# Editing a minibinder against a Kitasatospora immunity protein

The target was immunity protein 50 of a polymorphic toxin system from Kitasatospora.

Target sequence: MAASDWTDHVAGTSELVRLFQGPPPLADLDLLGLLIDERPDSAVTLGFTTTHVPGAPESPAFEDGMNALEFFLVFSDIRGLEIAGWEHTGLRRYEISQVGAGSLNVSMTGDSSHISFSAGSCRVEGLRAYRAAVDSM

Starting binder sequence: GRFLLFLFRMPAKDLDFIPDLDPDDDVDVAIDIDEDGNVSFGIIEDGEFEYDDPDKYFDDLDDPEQVEKAEKLAERFYRRNRSFRRYLR

Co-folded model of the target and the binder:
Amino acid sequence: MAASDWTDHVAGTSELVRLFQGPPPLADLDLLGLLIDERPDSAVTLGFTTTHVPGAPESPAFEDGMNALEFFLVFSDIRGLEIAGWEHTGLRRYEISQVGAGSLNVSMTGDSSHISFSAGSCRVEGLRAYRAAVDSM
Amino acid sequence: GRFLLFLFRMPAKDLDFIPDLDPDDDVDVAIDIDEDGNVSFGIIEDGEFEYDDPDKYFDDLDDPEQVEKAEKLAERFYRRNRSFRRYLR
Repeated sequence: MAASDWTDHVAGTSELVRLFQGPPPLADLDLLGLLIDERPDSAVTLGFTTTHVPGAPESPAFEDGMNALEFFLVFSDIRGLEIAGWEHTGLRRYEISQVGAGSLNVSMTGDSSHISFSAGSCRVEGLRAYRAAVDSM
Repeated sequence: GRFLLFLFRMPAKDLDFIPDLDPDDDVDVAIDIDEDGNVSFGIIEDGEFEYDDPDKYFDDLDDPEQVEKAEKLAERFYRRNRSFRRYLR
């Protein structure tokens, strides 16, 4: 599936788009996990990592043996959260779509898993390059 | 009430306080920290998890040593991202 341009609806994406030379294809990244934070406003955070970063050769952040990228999507003002199943490695389709001013619909779907919610906003946080031990992973 | 809920996957060998896991497997885990700081830990089998009733997936951790180990696993998993530290105050 060609990645939709979810970055049009998410704040703080400019460096991420430069590094991936387009919208990052979320289904091709490694999902670190999901955090639901109910203080004081509700939030859902998705963590991603990858060793495949097309723009890395042009980036100073990938000097000195840095070979991996990590970032988080933080969704705020959560409504209608549903989690039916959790198969971390089986999630194959991500959708982040705007359905009106100040509202995003988010879904994550795998063979036997479905996660969905609405959010008021989303932003990128924690973008950093690091050195991963690929052979010992 | 619930305060933080983590869903993630990790090597079973890092869960040495949980008996009968195959150390060659990865497992899906859930960690729930309530607003009083109480920690519950669960193994999600066959992808069976529903947000509306997460308590049915958790074992109570009565042993303070097991509670501390579960808290350290959650912190270690998310410590690499500075954004998660803001959930701790």

All structures and effects on binding described here were computed, and none was measured in a laboratory.

1. The first candidate combined p.Glu50Asp, in a loop grazing target Ile83, with p.Tyr78Phe, in helix 1, where tyrosine only brushed target Gly33 and Leu34. It was predicted to bind more avidly than the starting design and became the current lead. Asp50 stayed peripheral, while Phe78 settled against target Gly33, Leu34, Leu35 and Phe72. Losing the hydroxyl may have suited this nonpolar patch, though neither edit was tested alone.

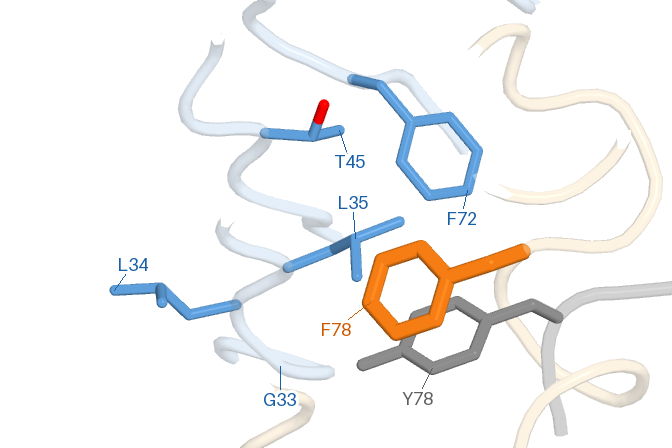
The p.Tyr78Phe edit, old side chain gray and new orange, with target Gly33, Leu34, Leu35, Thr45 and Phe72 in blue. Each close-up shows one of several predicted models, with close polar atoms joined by dashes; the discussion ignores those that don't recur across predictions.

2. Next, p.Leu5Ile changed a strand 1 residue paired with target Ile36, and p.Ser83Lys changed a helix 2 residue hydrogen-bonded to target Asp37 and Arg39. Following these edits, the binder was expected to hold less tightly than the current lead, so both were dropped. Ile5 kept the pairing, but Lys83 formed a salt bridge with target Glu125 instead, and binder Phe78 lost much of its packing. The bridge may not have repaid those losses.

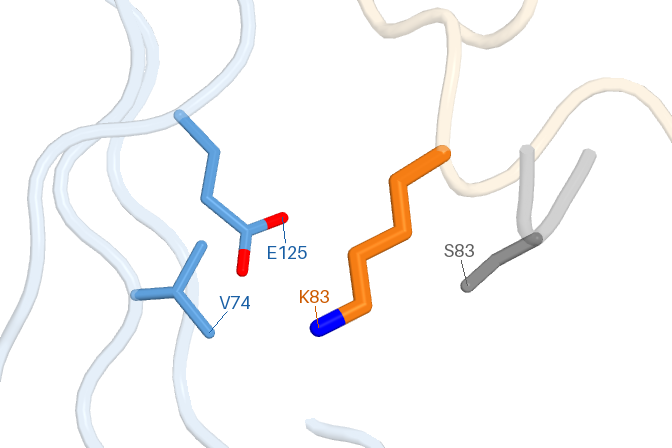
The p.Ser83Lys edit near target Val74 and Glu125, with the old binder overlaid on the new pose.

3. The edit p.Phe6His replaced a strand 1 ring resting on target Leu35. Set against the current lead, this variant was a far weaker predicted binder and was discarded. His6 still met that leucine, but binder Asn81 and Ser83 lost hydrogen bonds to target Thr45 and Asp37, respectively. A smaller, polar ring was probably a poor partner for leucine.

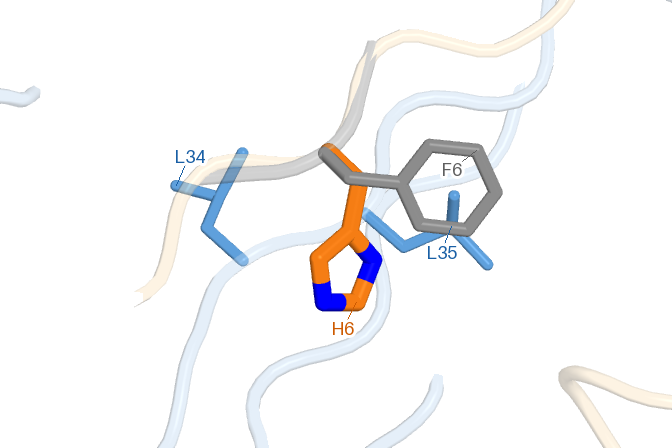
The p.Phe6His edit beside target Leu34 and Leu35.

4. This candidate joined p.Asp50Phe, at the loop position skimming target Ile83, to p.Phe77Leu, which removed a helix 1 ring lying on target Leu32. It was predicted to bind far less avidly than the current lead and was set aside. No reliable pose emerged, so contacts could not explain the result.

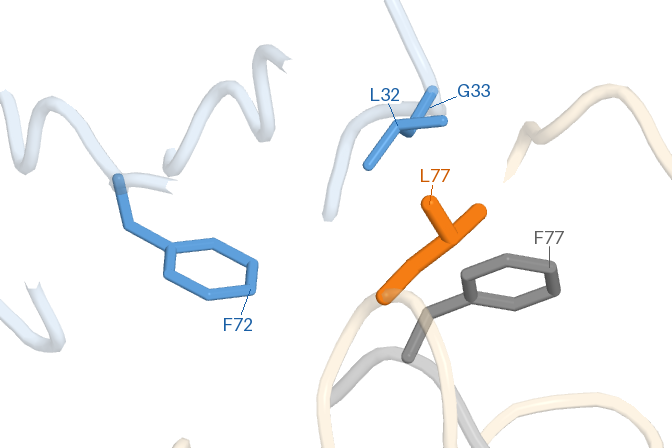
The p.Phe77Leu edit with target Leu32, Gly33 and Phe72.

5. In helix 2, p.Phe84His and p.Tyr87Phe changed residues in faint contact with target Leu35 and Arg39, respectively. Afterwards, modelled binding was looser, and the current lead stood. His84 lay against target Leu35 and Asp37 and hydrogen-bonded to Thr45, while Phe87 remained marginal. Binder Ser83 lost its hydrogen bond to target Asp37, which may have offset those gains.

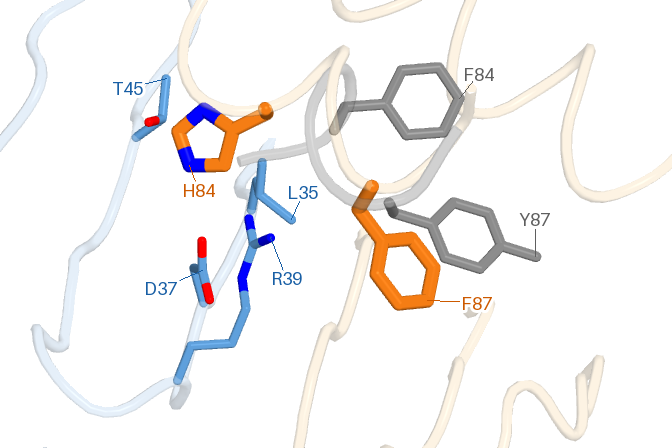
The p.Phe84His and p.Tyr87Phe edits with target Leu35, Asp37, Arg39 and Thr45.

6. Here p.Phe6Ala removed the ring on target Leu35, and p.Arg80Phe replaced a loop arginine close to the like-charged target Arg128. Compared with the current lead, this was a far weaker predicted binder and was not kept. Ala6 made little contact, while Phe80 spread over the target patch around Leu35 and Phe72. The pose shifted, breaking the backbone hydrogen bond between binder Gly47 and target Trp86. As in candidate 3, losing Phe6 was plausibly costly, though either edit could have contributed.

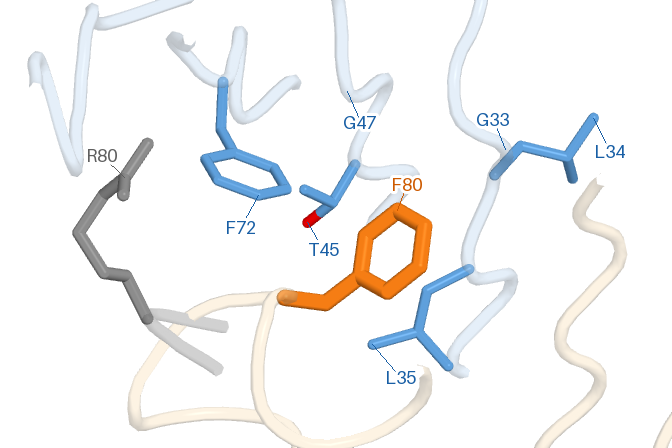
The p.Arg80Phe edit near target Gly33, Leu34, Leu35 and Phe72, with the old binder overlaid on the new pose.

7. The edit p.Leu4Phe enlarged a strand 1 residue touching target Leu35 and Asp37, while p.Arg80Lys kept the positive charge near target Arg128. The binder with both was expected to bind less avidly than the current lead and was dropped. Phe4 additionally reached target Arg39, and Lys80 only grazed target Glu70 and Arg128. Binder Ser83 lost its hold on target Asp37 and Arg39, perhaps crowded out by the ring.

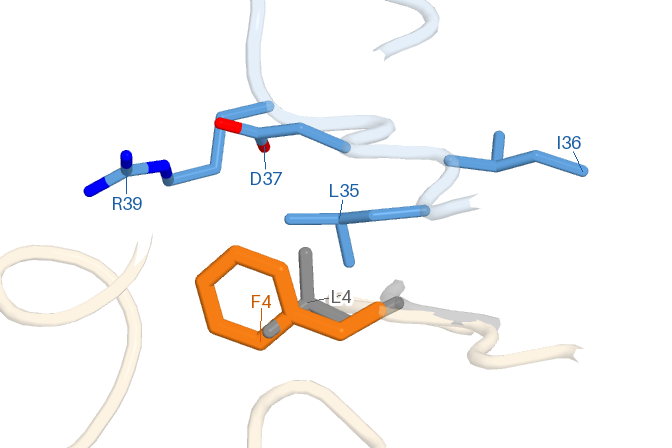
The p.Leu4Phe edit with target Leu35, Ile36, Asp37 and Arg39.

8. In the loop between the helices, p.Asn81Thr replaced a residue that touched target Leu35 and hydrogen-bonded to target Thr45. Following this edit, the binder was predicted to bind more tightly and became the current lead. Thr81 nestled against target Thr45 and Phe72, and binder Arg80 gained a hydrogen bond to the backbone of target Gly126. Threonine's methyl group probably suited this partly nonpolar spot better than an amide.

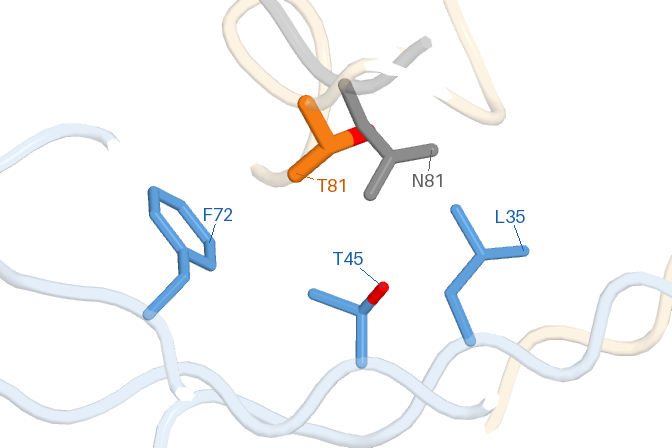
The p.Asn81Thr edit with target Leu35, Thr45 and Phe72.

9. The edit p.Leu5Gln changed the leucine that met target Ile36 through both backbone and side chain. Set against the current lead, the variant was a far weaker computed binder and was rejected. Gln5 kept both contacts, although binder Arg86 lost a hydrogen bond to the backbone of target Pro40. The likely cost was placing a polar amide against a hydrocarbon side chain.

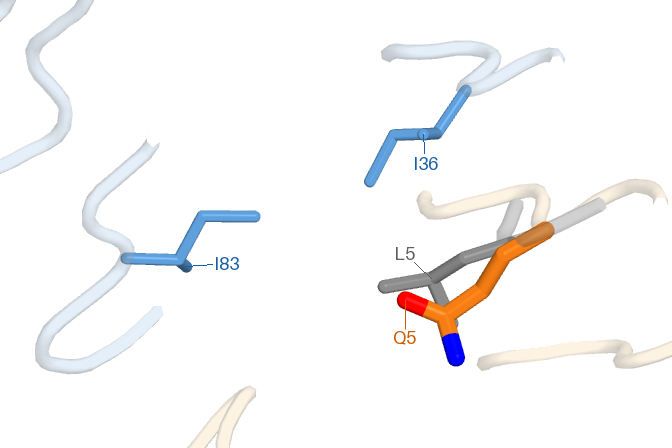
The p.Leu5Gln edit with target Ile36 and Ile83.

10. The edits p.Asp32Asn, in strand 2, and p.Phe41Ile, in strand 3, changed residues with no lasting target contact. The binder carrying them was predicted to bind more avidly and became the current lead. Neither new residue engaged the target, but binder Arg9 gained contact with target Thr89 as binder Leu7 left target Ile83. The binder's sheet may have adjusted, though the contacts offered no clear explanation.

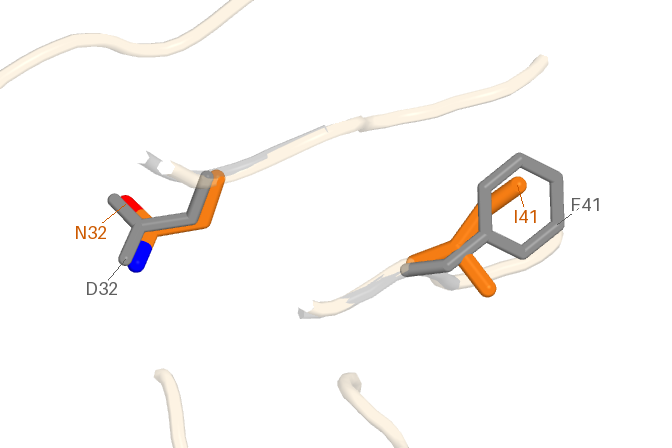
The p.Asp32Asn and p.Phe41Ile edits, with no target residue near enough to draw.

11. Next, p.Phe78Leu removed the ring covering target Gly33, Leu34 and Leu35, and p.Arg82Ser removed a helix 2 charge bridged to target Glu125 and near target Arg123. With these edits, binding was expected to be less tight, so the current lead remained. Leu78 reached only target Leu35, while Ser82 hydrogen-bonded to both charged target residues. Reduced nonpolar coverage, the lost salt bridge or both could have been responsible.

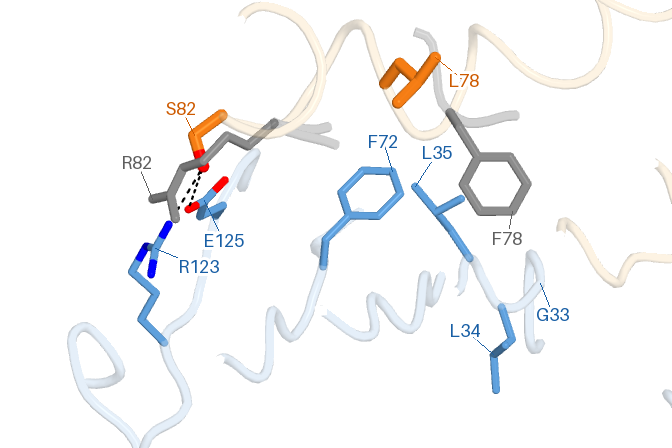
The p.Phe78Leu and p.Arg82Ser edits with target Gly33, Leu34, Leu35, Arg123 and Glu125.

12. This candidate paired p.Leu4Trp, where leucine lay on target Asp37, with p.Arg82Tyr, at the salt bridge to target Glu125. Relative to the current lead, it was a far weaker predicted binder and was abandoned. Trp4 spanned target Leu35, Asp37 and Arg39, Tyr82 turned to target Leu35, and binder Arg80 switched its salt bridge from target Glu70 to Glu125. The added bulk may have disturbed the charge pairing.

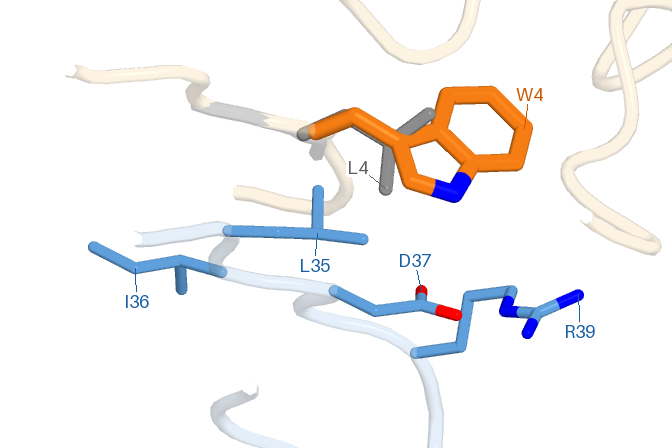
The p.Leu4Trp edit with target Leu35, Ile36, Asp37 and Arg39.

13. Near the end of helix 2, p.Tyr87Met replaced a ring that only brushed target Arg39. This binder was predicted to bind less avidly than the current lead and was dropped. Met87 was equally peripheral, so local contacts did not explain the outcome, though binder Arg80 lost its hydrogen bond to target Gly126.

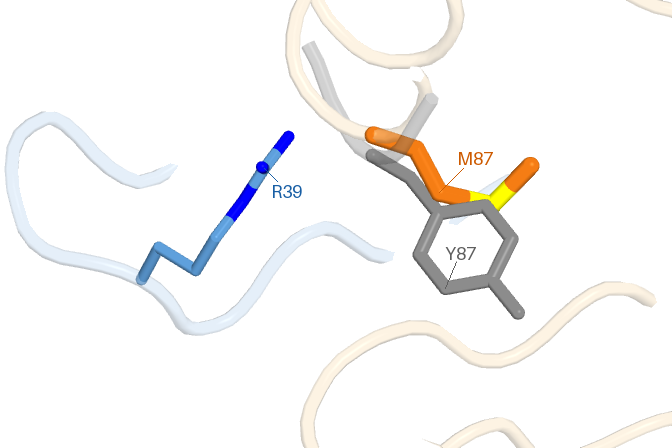
The p.Tyr87Met edit beside target Arg39.

14. The edit p.Arg9Thr shortened a strand 1 residue lying on target His88 and Thr89, while p.Asp28Met replaced a strand 2 residue that touched target Trp86 and hydrogen-bonded to the His88 backbone. Following both, modelled binding was far looser, and the current lead was retained. Thr9 hydrogen-bonded to target Trp86 but missed Thr89, while Met28 covered target Trp86, Glu87 and His88 without aspartate's hydrogen bond. Either loss may have mattered.

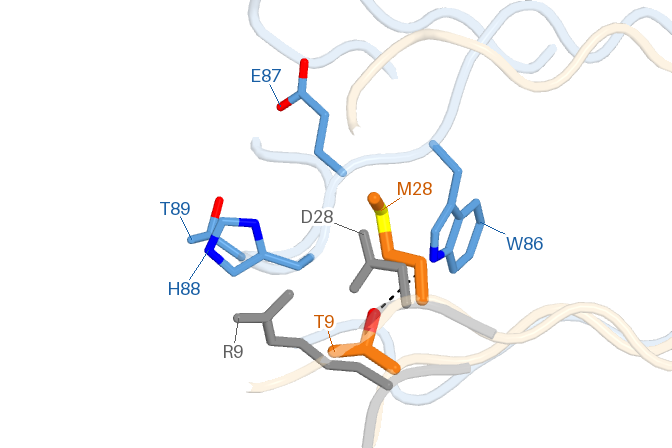
The p.Asp28Met and p.Arg9Thr edits with target Trp86, Glu87, His88 and Thr89.

15. Then p.Arg9Thr was tried alone, again removing the arginine on target His88 and Thr89. Set against the current lead, it was a far weaker predicted binder and was discarded. Thr9 kept target His88 and made a backbone hydrogen bond with target Leu32, but lost Thr89. This edit alone sufficed for a large decline, suggesting that arginine's reach mattered.

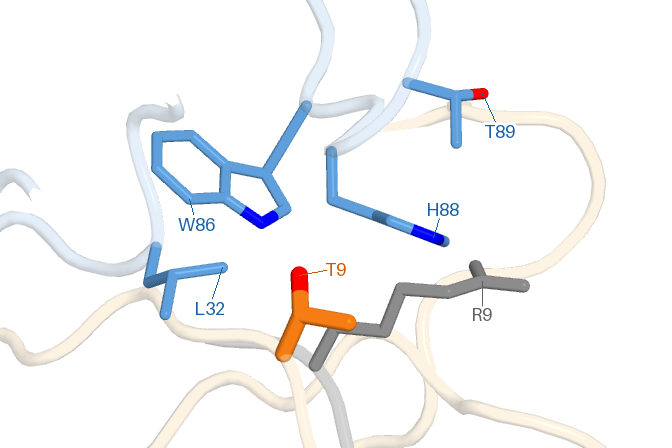
The p.Arg9Thr edit with target Leu32, Trp86, His88 and Thr89.

16. The edit p.Arg9Lys, at the contact with target His88 and Thr89, accompanied p.Phe78Leu, over target Gly33, Leu34 and Leu35. This binder was expected to bind far less avidly than the current lead and was not kept. Lys9 held only target His88, and Leu78 only target Leu35. Positive charge alone apparently did not reproduce arginine's contacts, though the two edits' effects could not be separated.

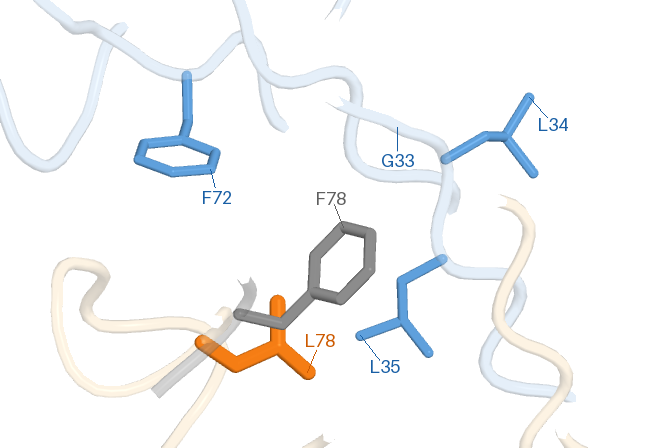
The p.Phe78Leu edit with target Gly33, Leu34, Leu35 and Phe72.

The best design was candidate 10, which carried p.Asp32Asn, p.Phe41Ile, p.Glu50Asp, p.Tyr78Phe and p.Asn81Thr. It was predicted to bind far better than the start, through a confidently modelled interface.

Final binder sequence: GRFLLFLFRMPAKDLDFIPDLDPDDDVDVAINIDEDGNVSIGIIEDGEFDYDDPDKYFDDLDDPEQVEKAEKLAERFFRRTRSFRRYLR

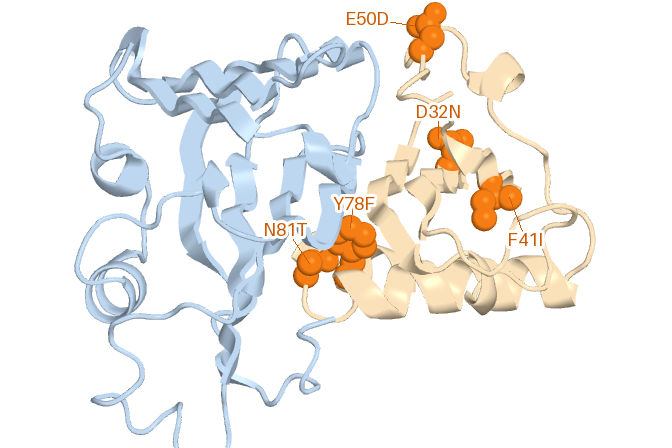
The final complex, target pale blue and binder pale orange, with side chains that differ from the start as orange spheres.

The predictions favored a binder whose first strand paired with the target's, through backbone hydrogen bonds from Phe3, Leu5 and Leu7 to target Glu38, Ile36 and Leu34. Hydrophobic Leu5 and Phe6 were strongly preferred to polar replacements, even when those kept the same contacts. A long arginine at binder position 9 reached target His88 and Thr89, while binder Asp28, Ile44, Gly47, Phe49 and Tyr51 lined the target stretch from Leu81 to His88.

On the binder's helical side, the favored designs had phenylalanine at 78 over the nonpolar patch, compact threonine at 81 and tyrosine at 87. Binder Arg80, Arg82 and Arg86 paired with target Glu70, Glu125 and Asp37, and the small binder residue Ser83 also hydrogen-bonded to that aspartate. The predictions argued against polar side chains at binder positions 5 and 6 and a short one at 9. Less certainly, because the edits came in pairs, they disfavored bulky rings at 4, leucine at 77 or 78, and replacing Arg80, Arg82 or Ser83.